# Side-chain substitutions in a minibinder against an HK97 gp10 family protein

The starting design was a 72-residue minibinder directed at an HK97 gp10 family phage protein from Methanobrevibacter.

Starting design: MKEIIKELEELSKEIRKEIKKIEKEIEKGWIKKAKKKGYSVVIPYPLLLAAEAYAKLYAIEKEKEKIKEEEE

Target: MVKINITVDASAYKNISEKLPEIKRKGLSLTGQEMLKNLGLNSPVDHGLLRQWYFANTTPEEIEIRTPAKYAALVNDGTGIYNGGKIIKPKTGKALRFLPGKKWTGPVSKDGYVYLKHSKGQKGQHFVEKSIKQTSTKLEDIFIKVVNEVTG

Predicted complex (target, then binder):
């Protein structure tokens, strides 16, 4: 009696296993959408170009999510001592020379540039890692939903 | 009857242990790529292994539900 019910459940899993390619495809797509959402929400608000994430080079086994902002790695990982590096020093001159950002509160020279003998760098914001973790917490919900939709 | 439910629960526990390992591999496996005019994040292959594990969990839960309904 109970063993007969196990046989029926094994047959039910056989039906689910036959649909695994569709479950994988939909699960991958939904996971990509969740990651896209989280990257958009977690990207720094004062970096408009960085927040523009989109799907690129999609295959049945891999989804690539891209931003046009080349500086994304610097913002996410940090620079100088905050990224496992050294204090940033001038390579060839007497001082680092750069245009100040919106948040700069130090002295600015008459030519509009900031001159420093060294810099600690910037702390990484790690919004990619945050997005990965948030997306990972949704994986069970995503795949249970897909299995229900595909086999229901 | 209770023996079958207990076996299914033990199987579910084993699958959940595998899922935790797969989830750690997924978190570590996200690929970050610098591009000429941008930056990419790529969804990792181990995600496809999770699909099979969650499908097995789903099937086990349905089997347990059927057994409990037949006892009532």
């Amino acid at each position: 009696m109970v063993k007969i019910n196990i046989t029926v459940d094994a047959s039910a899993y056989k039906n689910i296993s036959e649909k695994l390619p569709e479950i994988k495809r939909k699960g991958l797509s939904l996971t990509g959408q969740e990651m896209l959402k989280n990257l958009g929400l977690n990207s720094p608000v004062d970096h408009g170009l960085l927040r523009q994430w989109y799907f690129a080079n999609t295959t049945p086994e891999e989804i690539e999510i891209r931003t046009p902002a080349k500086y994304a790695a610097l913002v996410n990982d940090g620079t100088g001592i905050y990224n496992g590096g050294k204090i940033i020093k001038p390579k060839t001159g007497k001082a680092l020379r750069f245009l100040p950002g919106k948040k700069w509160t130090g002295p600015v020279s008459k030519d509009g540039y900031v001159y420093l003998k060294h810099s600690k760098g910037q702390k990484g914001q790690h919004f990619v890692e945050k997005s990965i973790k948030q997306t990972s917490t949704k994986l069970e919900d995503i795949f249970i939903k897909v299995v229900n939709e595909v086999t229901g | 009857m209770k023996e079958i439910i207990k076996e299914l629960e033990e199987l579910s526990k084993e699958i959940r242990k595998e899922i935790k390992k797969i989830e750690k591999e997924i978190e570590k496996g996200w690929i970050k790529k610098a591009k000429k005019k941008g930056y990419s994040v790529v969804i990792p292959y181990p995600l496809l292994l999770a699909a099979e594990a969650y499908a097995k969990l789903y099937a086990i839960e349905k089997e347990k539900e059927k057994i409990k309904e037949e006892e009532e």

Nothing was measured experimentally; all structures and binding effects were computational predictions.

The binder met the target with two helices and an intervening strand. On the first helix, W30 lay against target M35 and I132, while K32 formed salt bridges with target D77 and E129. The strand residues V41 and I43 made backbone hydrogen bonds to target I65 and I63. On the second helix, L47, A51 and Y54 gathered around target F143, and Y58 and A59 reached target I16 and Y13, respectively.

Each variant was made by mutating the best binder so far, the incumbent, and was compared with it.

## V41I and L47I

Binder V41 touched target W53 and V128, while L47 rested among target L28, T31, L139 and F143. The model suggested that placing isoleucine at both positions lowered affinity.

I41 kept the backbone pairing, but I47 no longer reached target L28 or T31. Branching nearer the backbone may have fitted that hydrophobic surface less well, although neither mutation was tested alone.

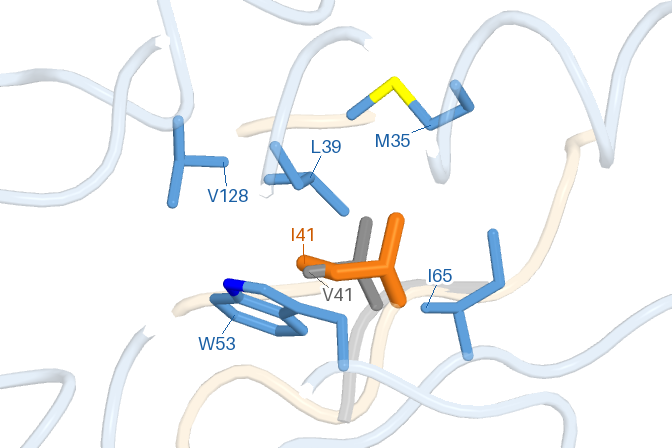
V41I beside target M35, W53, I65 and V128, with the old side chain gray, the new one orange and target residues blue. In every panel, a dashed line is a polar contact in that particular model; the description keeps to bonds found in a majority of the models.

## L11E and A59L

Binder L11, on the first helix, had no steady partner, and A59 touched target Y13. Against the incumbent, this variant lost heavily on predicted affinity.

E11 hydrogen-bonded to target T7, L59 spread across target V8, A12, Y13 and I16, and the binder shifted. The larger leucine may have displaced it, or the new charge may have disturbed its fold.

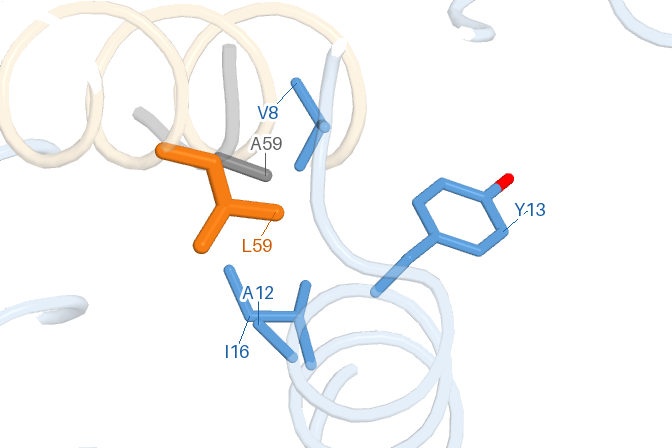
A59L with target V8, A12, Y13 and I16.

## S40P and A59L

In the loop preceding the strand, binder S40 hydrogen-bonded to target E64 and R66; A59 lay against target Y13. With both mutations installed, the design was predicted to be a far inferior binder.

P40 touched the same partners without hydrogen bonds, and L59 met target A12 and I16. The binder moved again, casting suspicion on the shared A59L without isolating it.

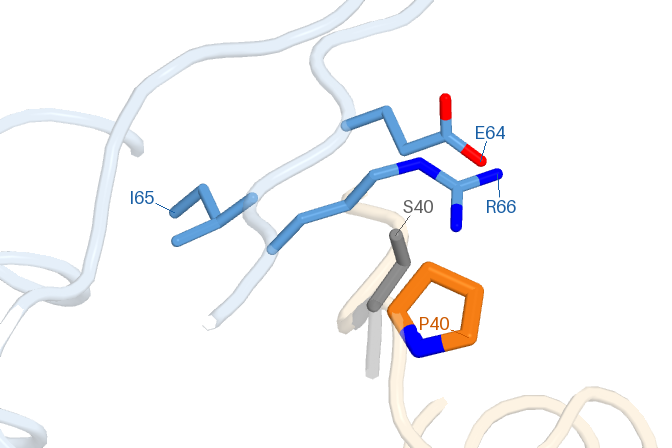
S40P with target E64, I65 and R66.

## A51G and A59S

Binder A51 rested on target K24 and F143, and A59 on target Y13. After these mutations, the complex was expected to form much less readily.

G51 only grazed target L139 and F143, while S59 hydrogen-bonded to the backbone of target A12. Glycine removed a packing methyl group and plausibly loosened the helix, though the serine may also have contributed.

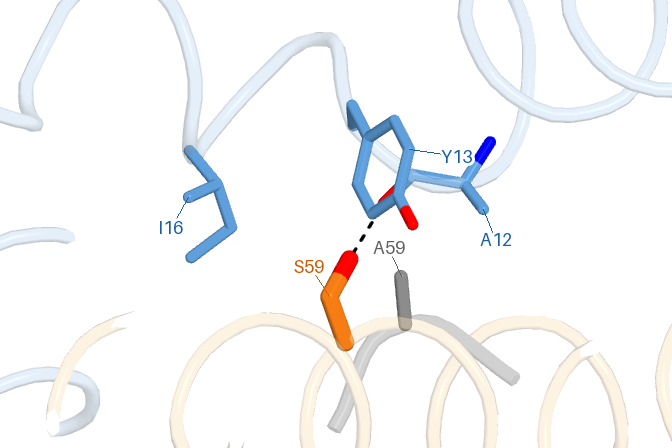
A59S with target A12, Y13 and I16.

## I26L and Y54W

Binder I26, on the first helix, touched target L139, and Y54 covered target L139, E140 and F143. Modelled in complex with the target, the variant appeared to be a weaker binder.

W54 retained the tyrosine's partners, but L26 scarcely reached target L139, and binder A51 and E52 lost their packing against target K24. Either change of shape could have unsettled the seating of the helices.

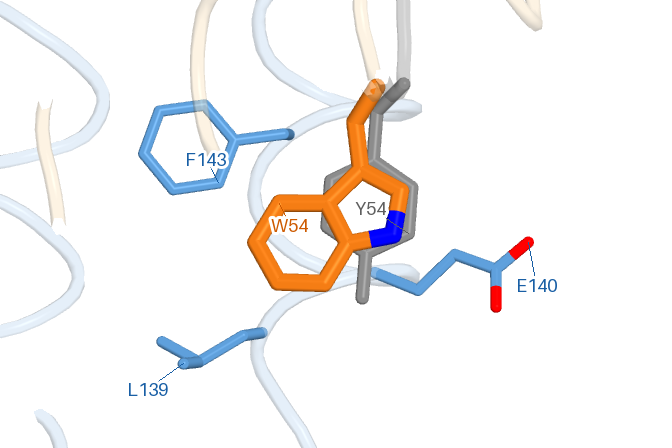
Y54W with target L139, E140 and F143.

## E23K

Binder E23 sat on the first helix without a lasting target contact. The net result of reversing its charge was improved predicted binding, and E23K was carried forward in the new incumbent.

K23 hydrogen-bonded to the backbone of target S136. Lysine can donate a hydrogen bond to a carbonyl oxygen, as a charged glutamate cannot, and this probably outweighed the packing lost between binder I26 and target L139 and between binder V41 and target W53.

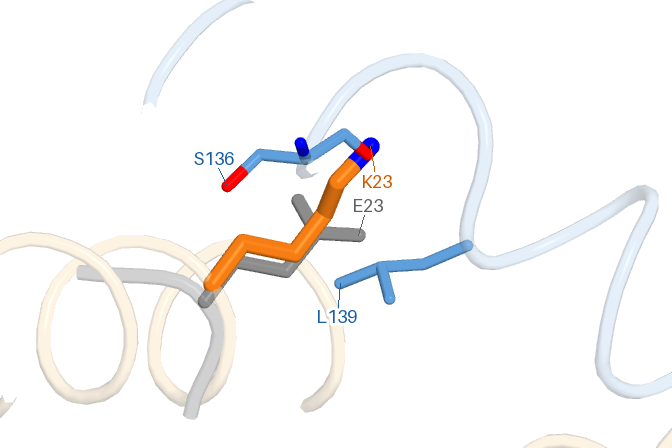
E23K with target S136 and L139.

## W30V and Y54R

Binder W30 lay against target M35 and I132, and Y54 against target L139, E140, F143 and I144. The model suggested that replacing both left affinity far lower than before.

The binder could not be placed reliably, so no new contacts could be assigned. Removing two aromatic rings from largely hydrophobic surfaces was a likely cause, with each mutation's share unknown.

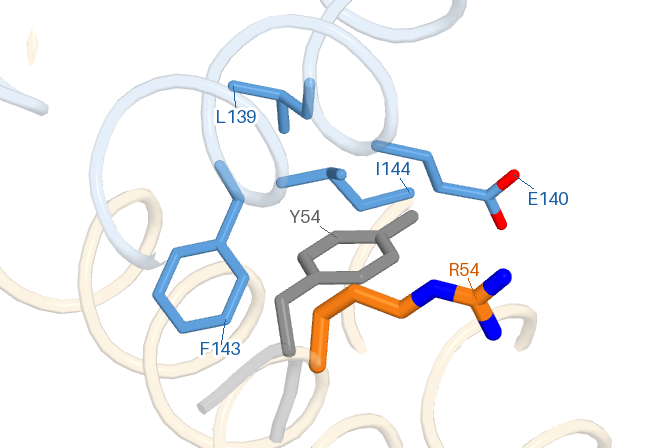
Y54R with target L139, E140, F143 and I144.

## A50L

Binder A50, on the second helix, only brushed target F143. Against the incumbent, the leucine variant lost by a wide margin on computed affinity.

L50 reached target L139 and F143, but binder K32 lost its salt bridges to target D77 and E129. Extra bulk beside an already occupied patch may have acted as a wedge, gaining local contact at the expense of the wider fit.

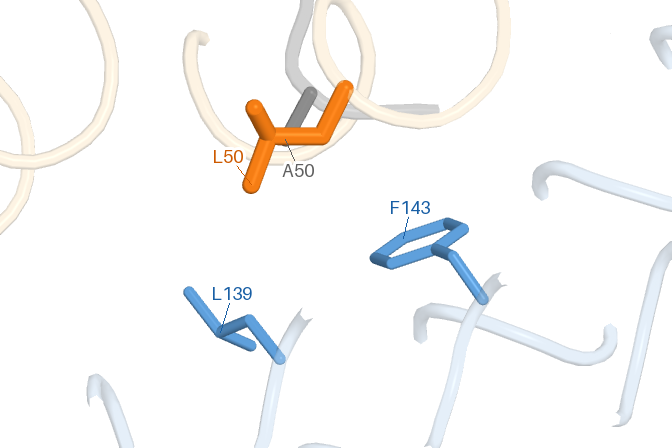
A50L with target L139 and F143.

## K37L and K56R

Binder K37, ending the first helix, touched target R66. K56, on the second, met target V8 and Y13 and hydrogen-bonded to the backbone of target I6. With both replaced, the design was predicted to be an inferior binder.

R56 formed a salt bridge with target D9 but gave up the backbone bond, L37 found no partner, and binder K32 lost its salt bridges. The new ion pair apparently did not repay these losses.

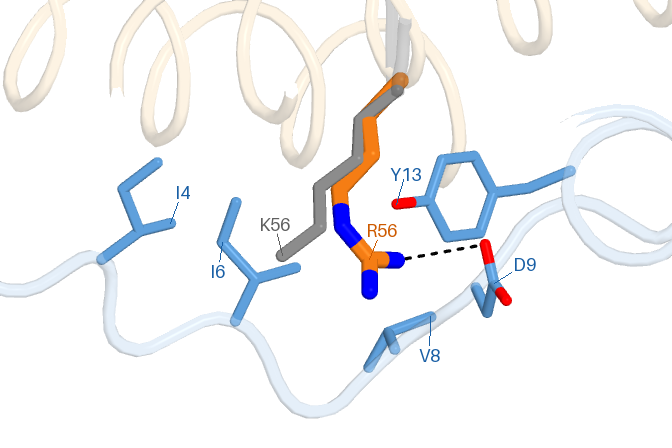
K56R with target I6, V8, D9 and Y13.

## E14A and L47R

Binder E14, on the first helix, grazed target I6, whereas L47 nestled among target L28, T31, L139 and F143. The mutated complex was expected to form far less readily.

Neither new residue held a target contact. Burying arginine's charge among nonpolar groups is costly, making L47R the likelier cause, although it was not tested separately.

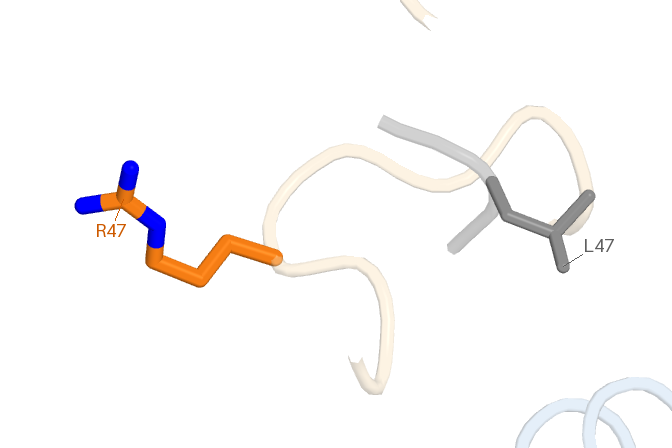
L47R, with the old binder superimposed on the new pose and no target residue near enough to draw.

## E25P

Binder E25, within the first helix, touched target V2. In the modelled complex, the proline variant seemed a much weaker binder.

P25 lost that contact, which alone hardly explained so large an effect. Proline lacks the amide hydrogen needed for helical bonding and probably destabilized the helix carrying binder K23 and W30.

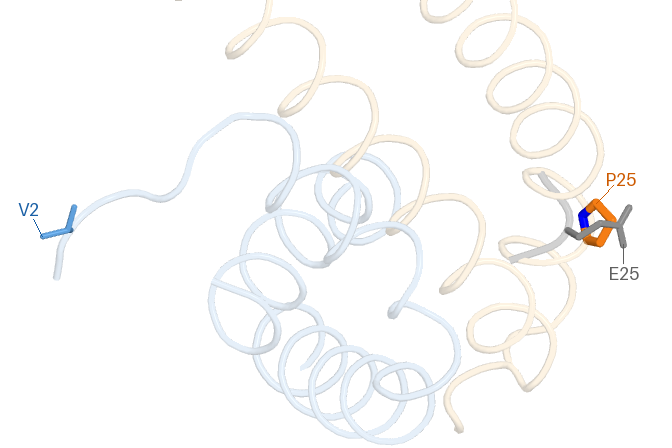
E25P with target V2.

## K32Q

Binder K32 paired with target D77 and E129 and leaned on target V128. On balance, glutamine here gave poorer predicted binding.

Q32 made no steady contact, and binder K35 also lost its salt bridge to target E64. A neutral amide presumably could not replace the attraction of a positive charge to this acidic patch.

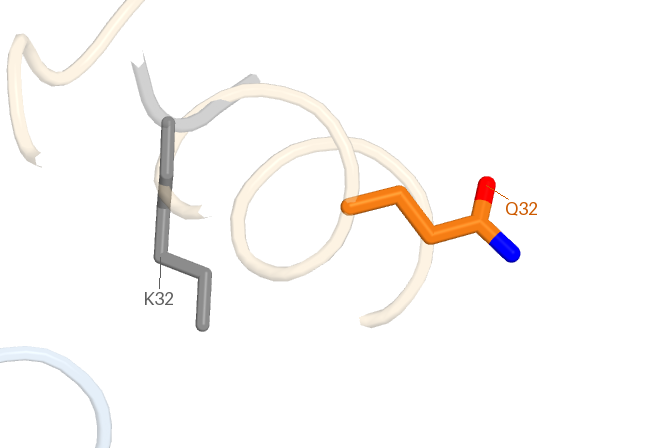
K32Q, with the old binder overlaid on the new pose and no target residue within drawing range.

## S40M

Binder S40 hydrogen-bonded to target E64 and R66. The model suggested that methionine here greatly reduced affinity.

M40 lay against both residues without those bonds, and binder K32 lost its salt bridges. The long, flexible side chain may have suited this loop poorly, but the contacts did not establish why the penalty was so large.

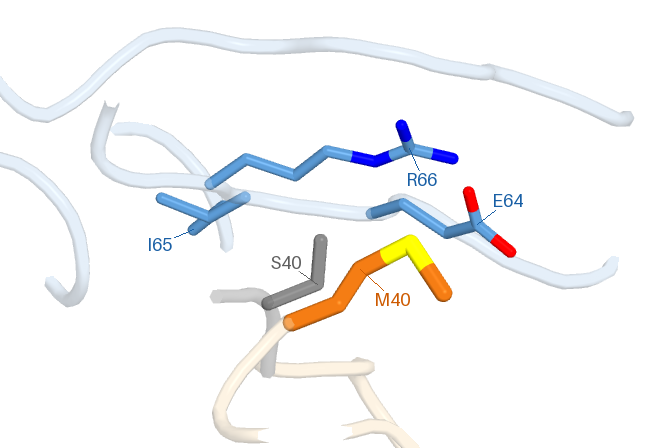
S40M with target E64, I65 and R66.

## S40P and P44D

These mutations flanked the binder's strand, where S40 bonded to target E64 and R66 and P44 had no stable partner. The variant beat the incumbent on predicted affinity, and both mutations were carried forward alongside E23K.

P40 rested on target E64 and R66, and D44 touched target E62 despite their like charges. Binder I31 gained target V128 and E129, while K32 released target D77 and V128, so neither that salt bridge nor the serine's hydrogen bonds were indispensable. Moving proline's rigidity to the other end of the strand may have seated it better, but neither mutation could be credited alone.

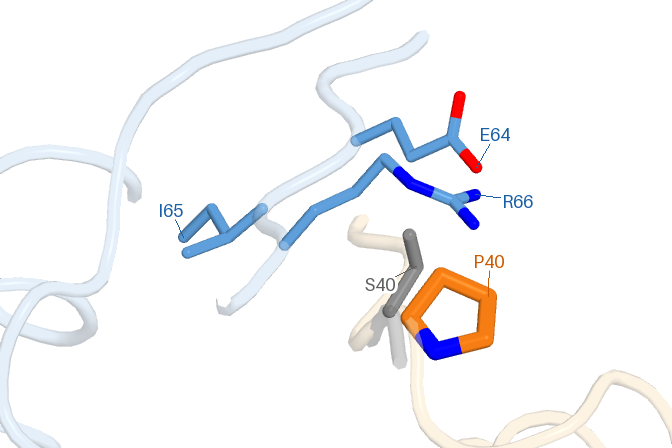
S40P alongside target E64, I65 and R66.

## E27I

On the incumbent's first helix, E27 formed a salt bridge with target K133 and a hydrogen bond with target S136. With isoleucine installed, the design was predicted to bind less well.

I27 touched target I132, K133 and S136 but could make neither polar interaction. Nonpolar contact seemed an inadequate substitute beside these charged and hydroxyl-bearing partners.

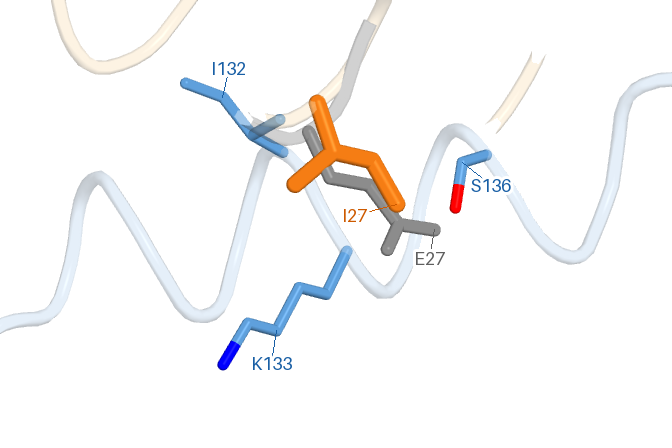
E27I with target I132, K133 and S136.

## E18Q and A51I

Binder E18, on the first helix, skimmed target V2, and A51 sat on target K24 and F143. After both mutations, the complex was expected to form about as readily, and the incumbent stayed.

Q18 had no steady partner. I51 additionally reached target G27, but binder L47 lost target F143 and Y58 lost its hydrogen bond to target N148. Gains and losses may have cancelled.

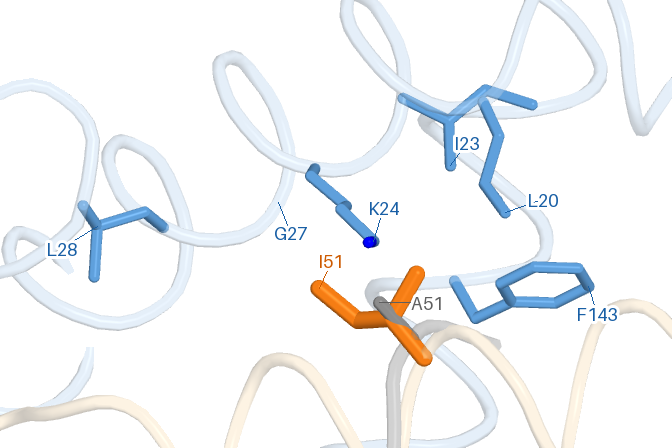
A51I with target K24, G27, L28 and F143.

## V41A and A55L

Binder V41 now lay against target M35 and L39, while A55, on the second helix, lightly touched target I16, L20, I23 and V147. As modelled, the variant appeared to bind far more weakly.

A41 kept its backbone pairing but lost target L39, and L55 pressed against target I16, L20 and I23. A gap beside the strand, crowding beneath the helix, or both could have been responsible.

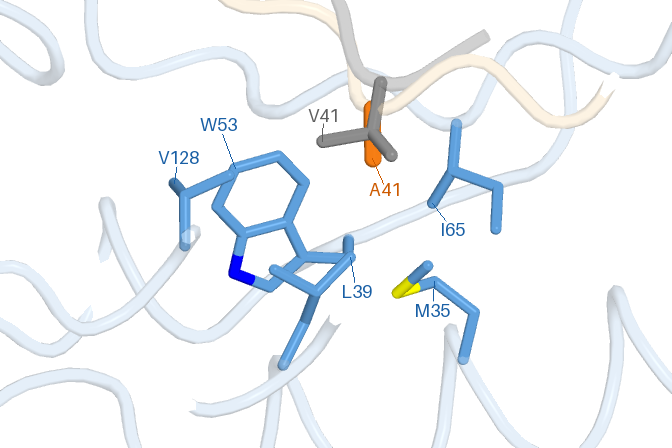
V41A with target M35, L39, W53 and I65.

## I15Y

Binder I15, on the first helix, had no persistent target contact. Overall, tyrosine left predicted binding essentially unaffected and was not retained.

Y15 hydrogen-bonded to target Y13, but binder A59 lost that same residue and Y58 lost target I16. The new interaction seemed to replace existing ones without net benefit.

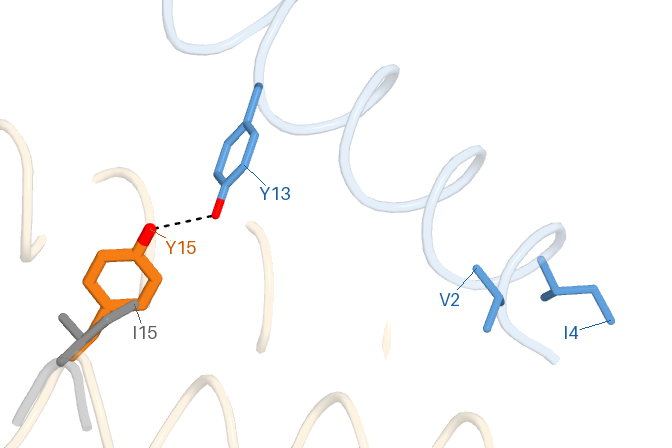
I15Y with target V2, I4 and Y13.

## L11I and R16K

On the incumbent's first helix, L11 touched target I6 and R16 formed a salt bridge with target E140. The model suggested that these mutations left affinity about where it was, and neither was kept.

I11 switched to target I4, and K16 made no lasting contact. The conservative exchanges seemed tolerable, hinting that the salt bridge contributed little.

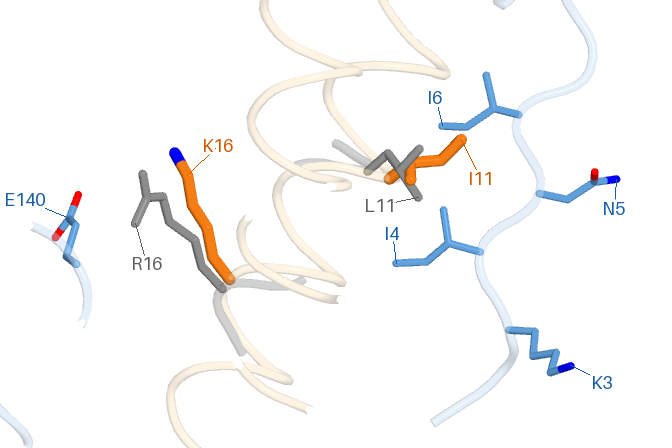
L11I and R16K with target I4, I6 and E140.

## The resulting design and the target's preferences

The best design carried E23K, S40P and P44D. It was predicted to bind far better than the starting design, with a confidently modelled interface.

Final design: MKEIIKELEELSKEIRKEIKKIKKEIEKGWIKKAKKKGYPVVIDYPLLLAAEAYAKLYAIEKEKEKIKEEEE

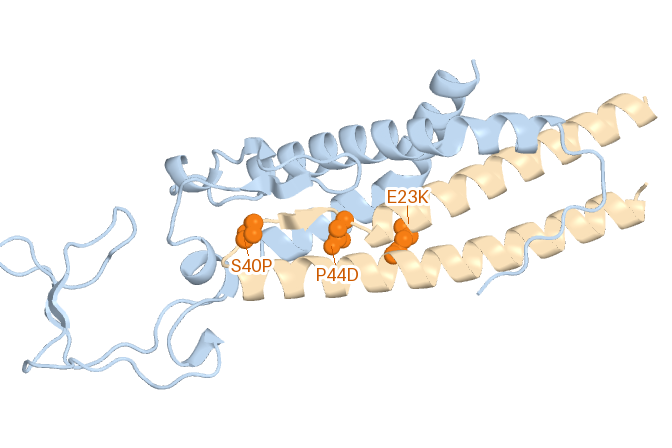
The final complex, with the target pale blue, the binder pale orange and the side chains changed by E23K, S40P and P44D as orange spheres.

The predictions favored preserving the hydrophobic centre of the interface. Binder V41 and I43 paired with the target strand while presenting aliphatic side chains to target M35. Leucine at binder position 47 spanned target L28, T31, L139 and F143, and the aromatic W30, Y54 and Y58 covered the surfaces around target I132, F143 and V147. Small residues at binder positions 50, 55 and 59 were the safer choice, whereas position 51 accommodated isoleucine. Except at position 50, these preferences rested on paired mutations or contacts alone.

Around that centre, the predictions favored lysine at binder position 23 for the backbone of target S136, glutamate at 27 for target K133 and S136, and proline at 40 combined with aspartate at 44. Positive charge near target E129 also seemed useful, supplied first by binder K32 and finally by K35. They disfavored proline within the first helix, methionine at 40, and variants that put charge or glycine into the hydrophobic face. Additional contacts were no guarantee of better predicted binding when established ones were lost.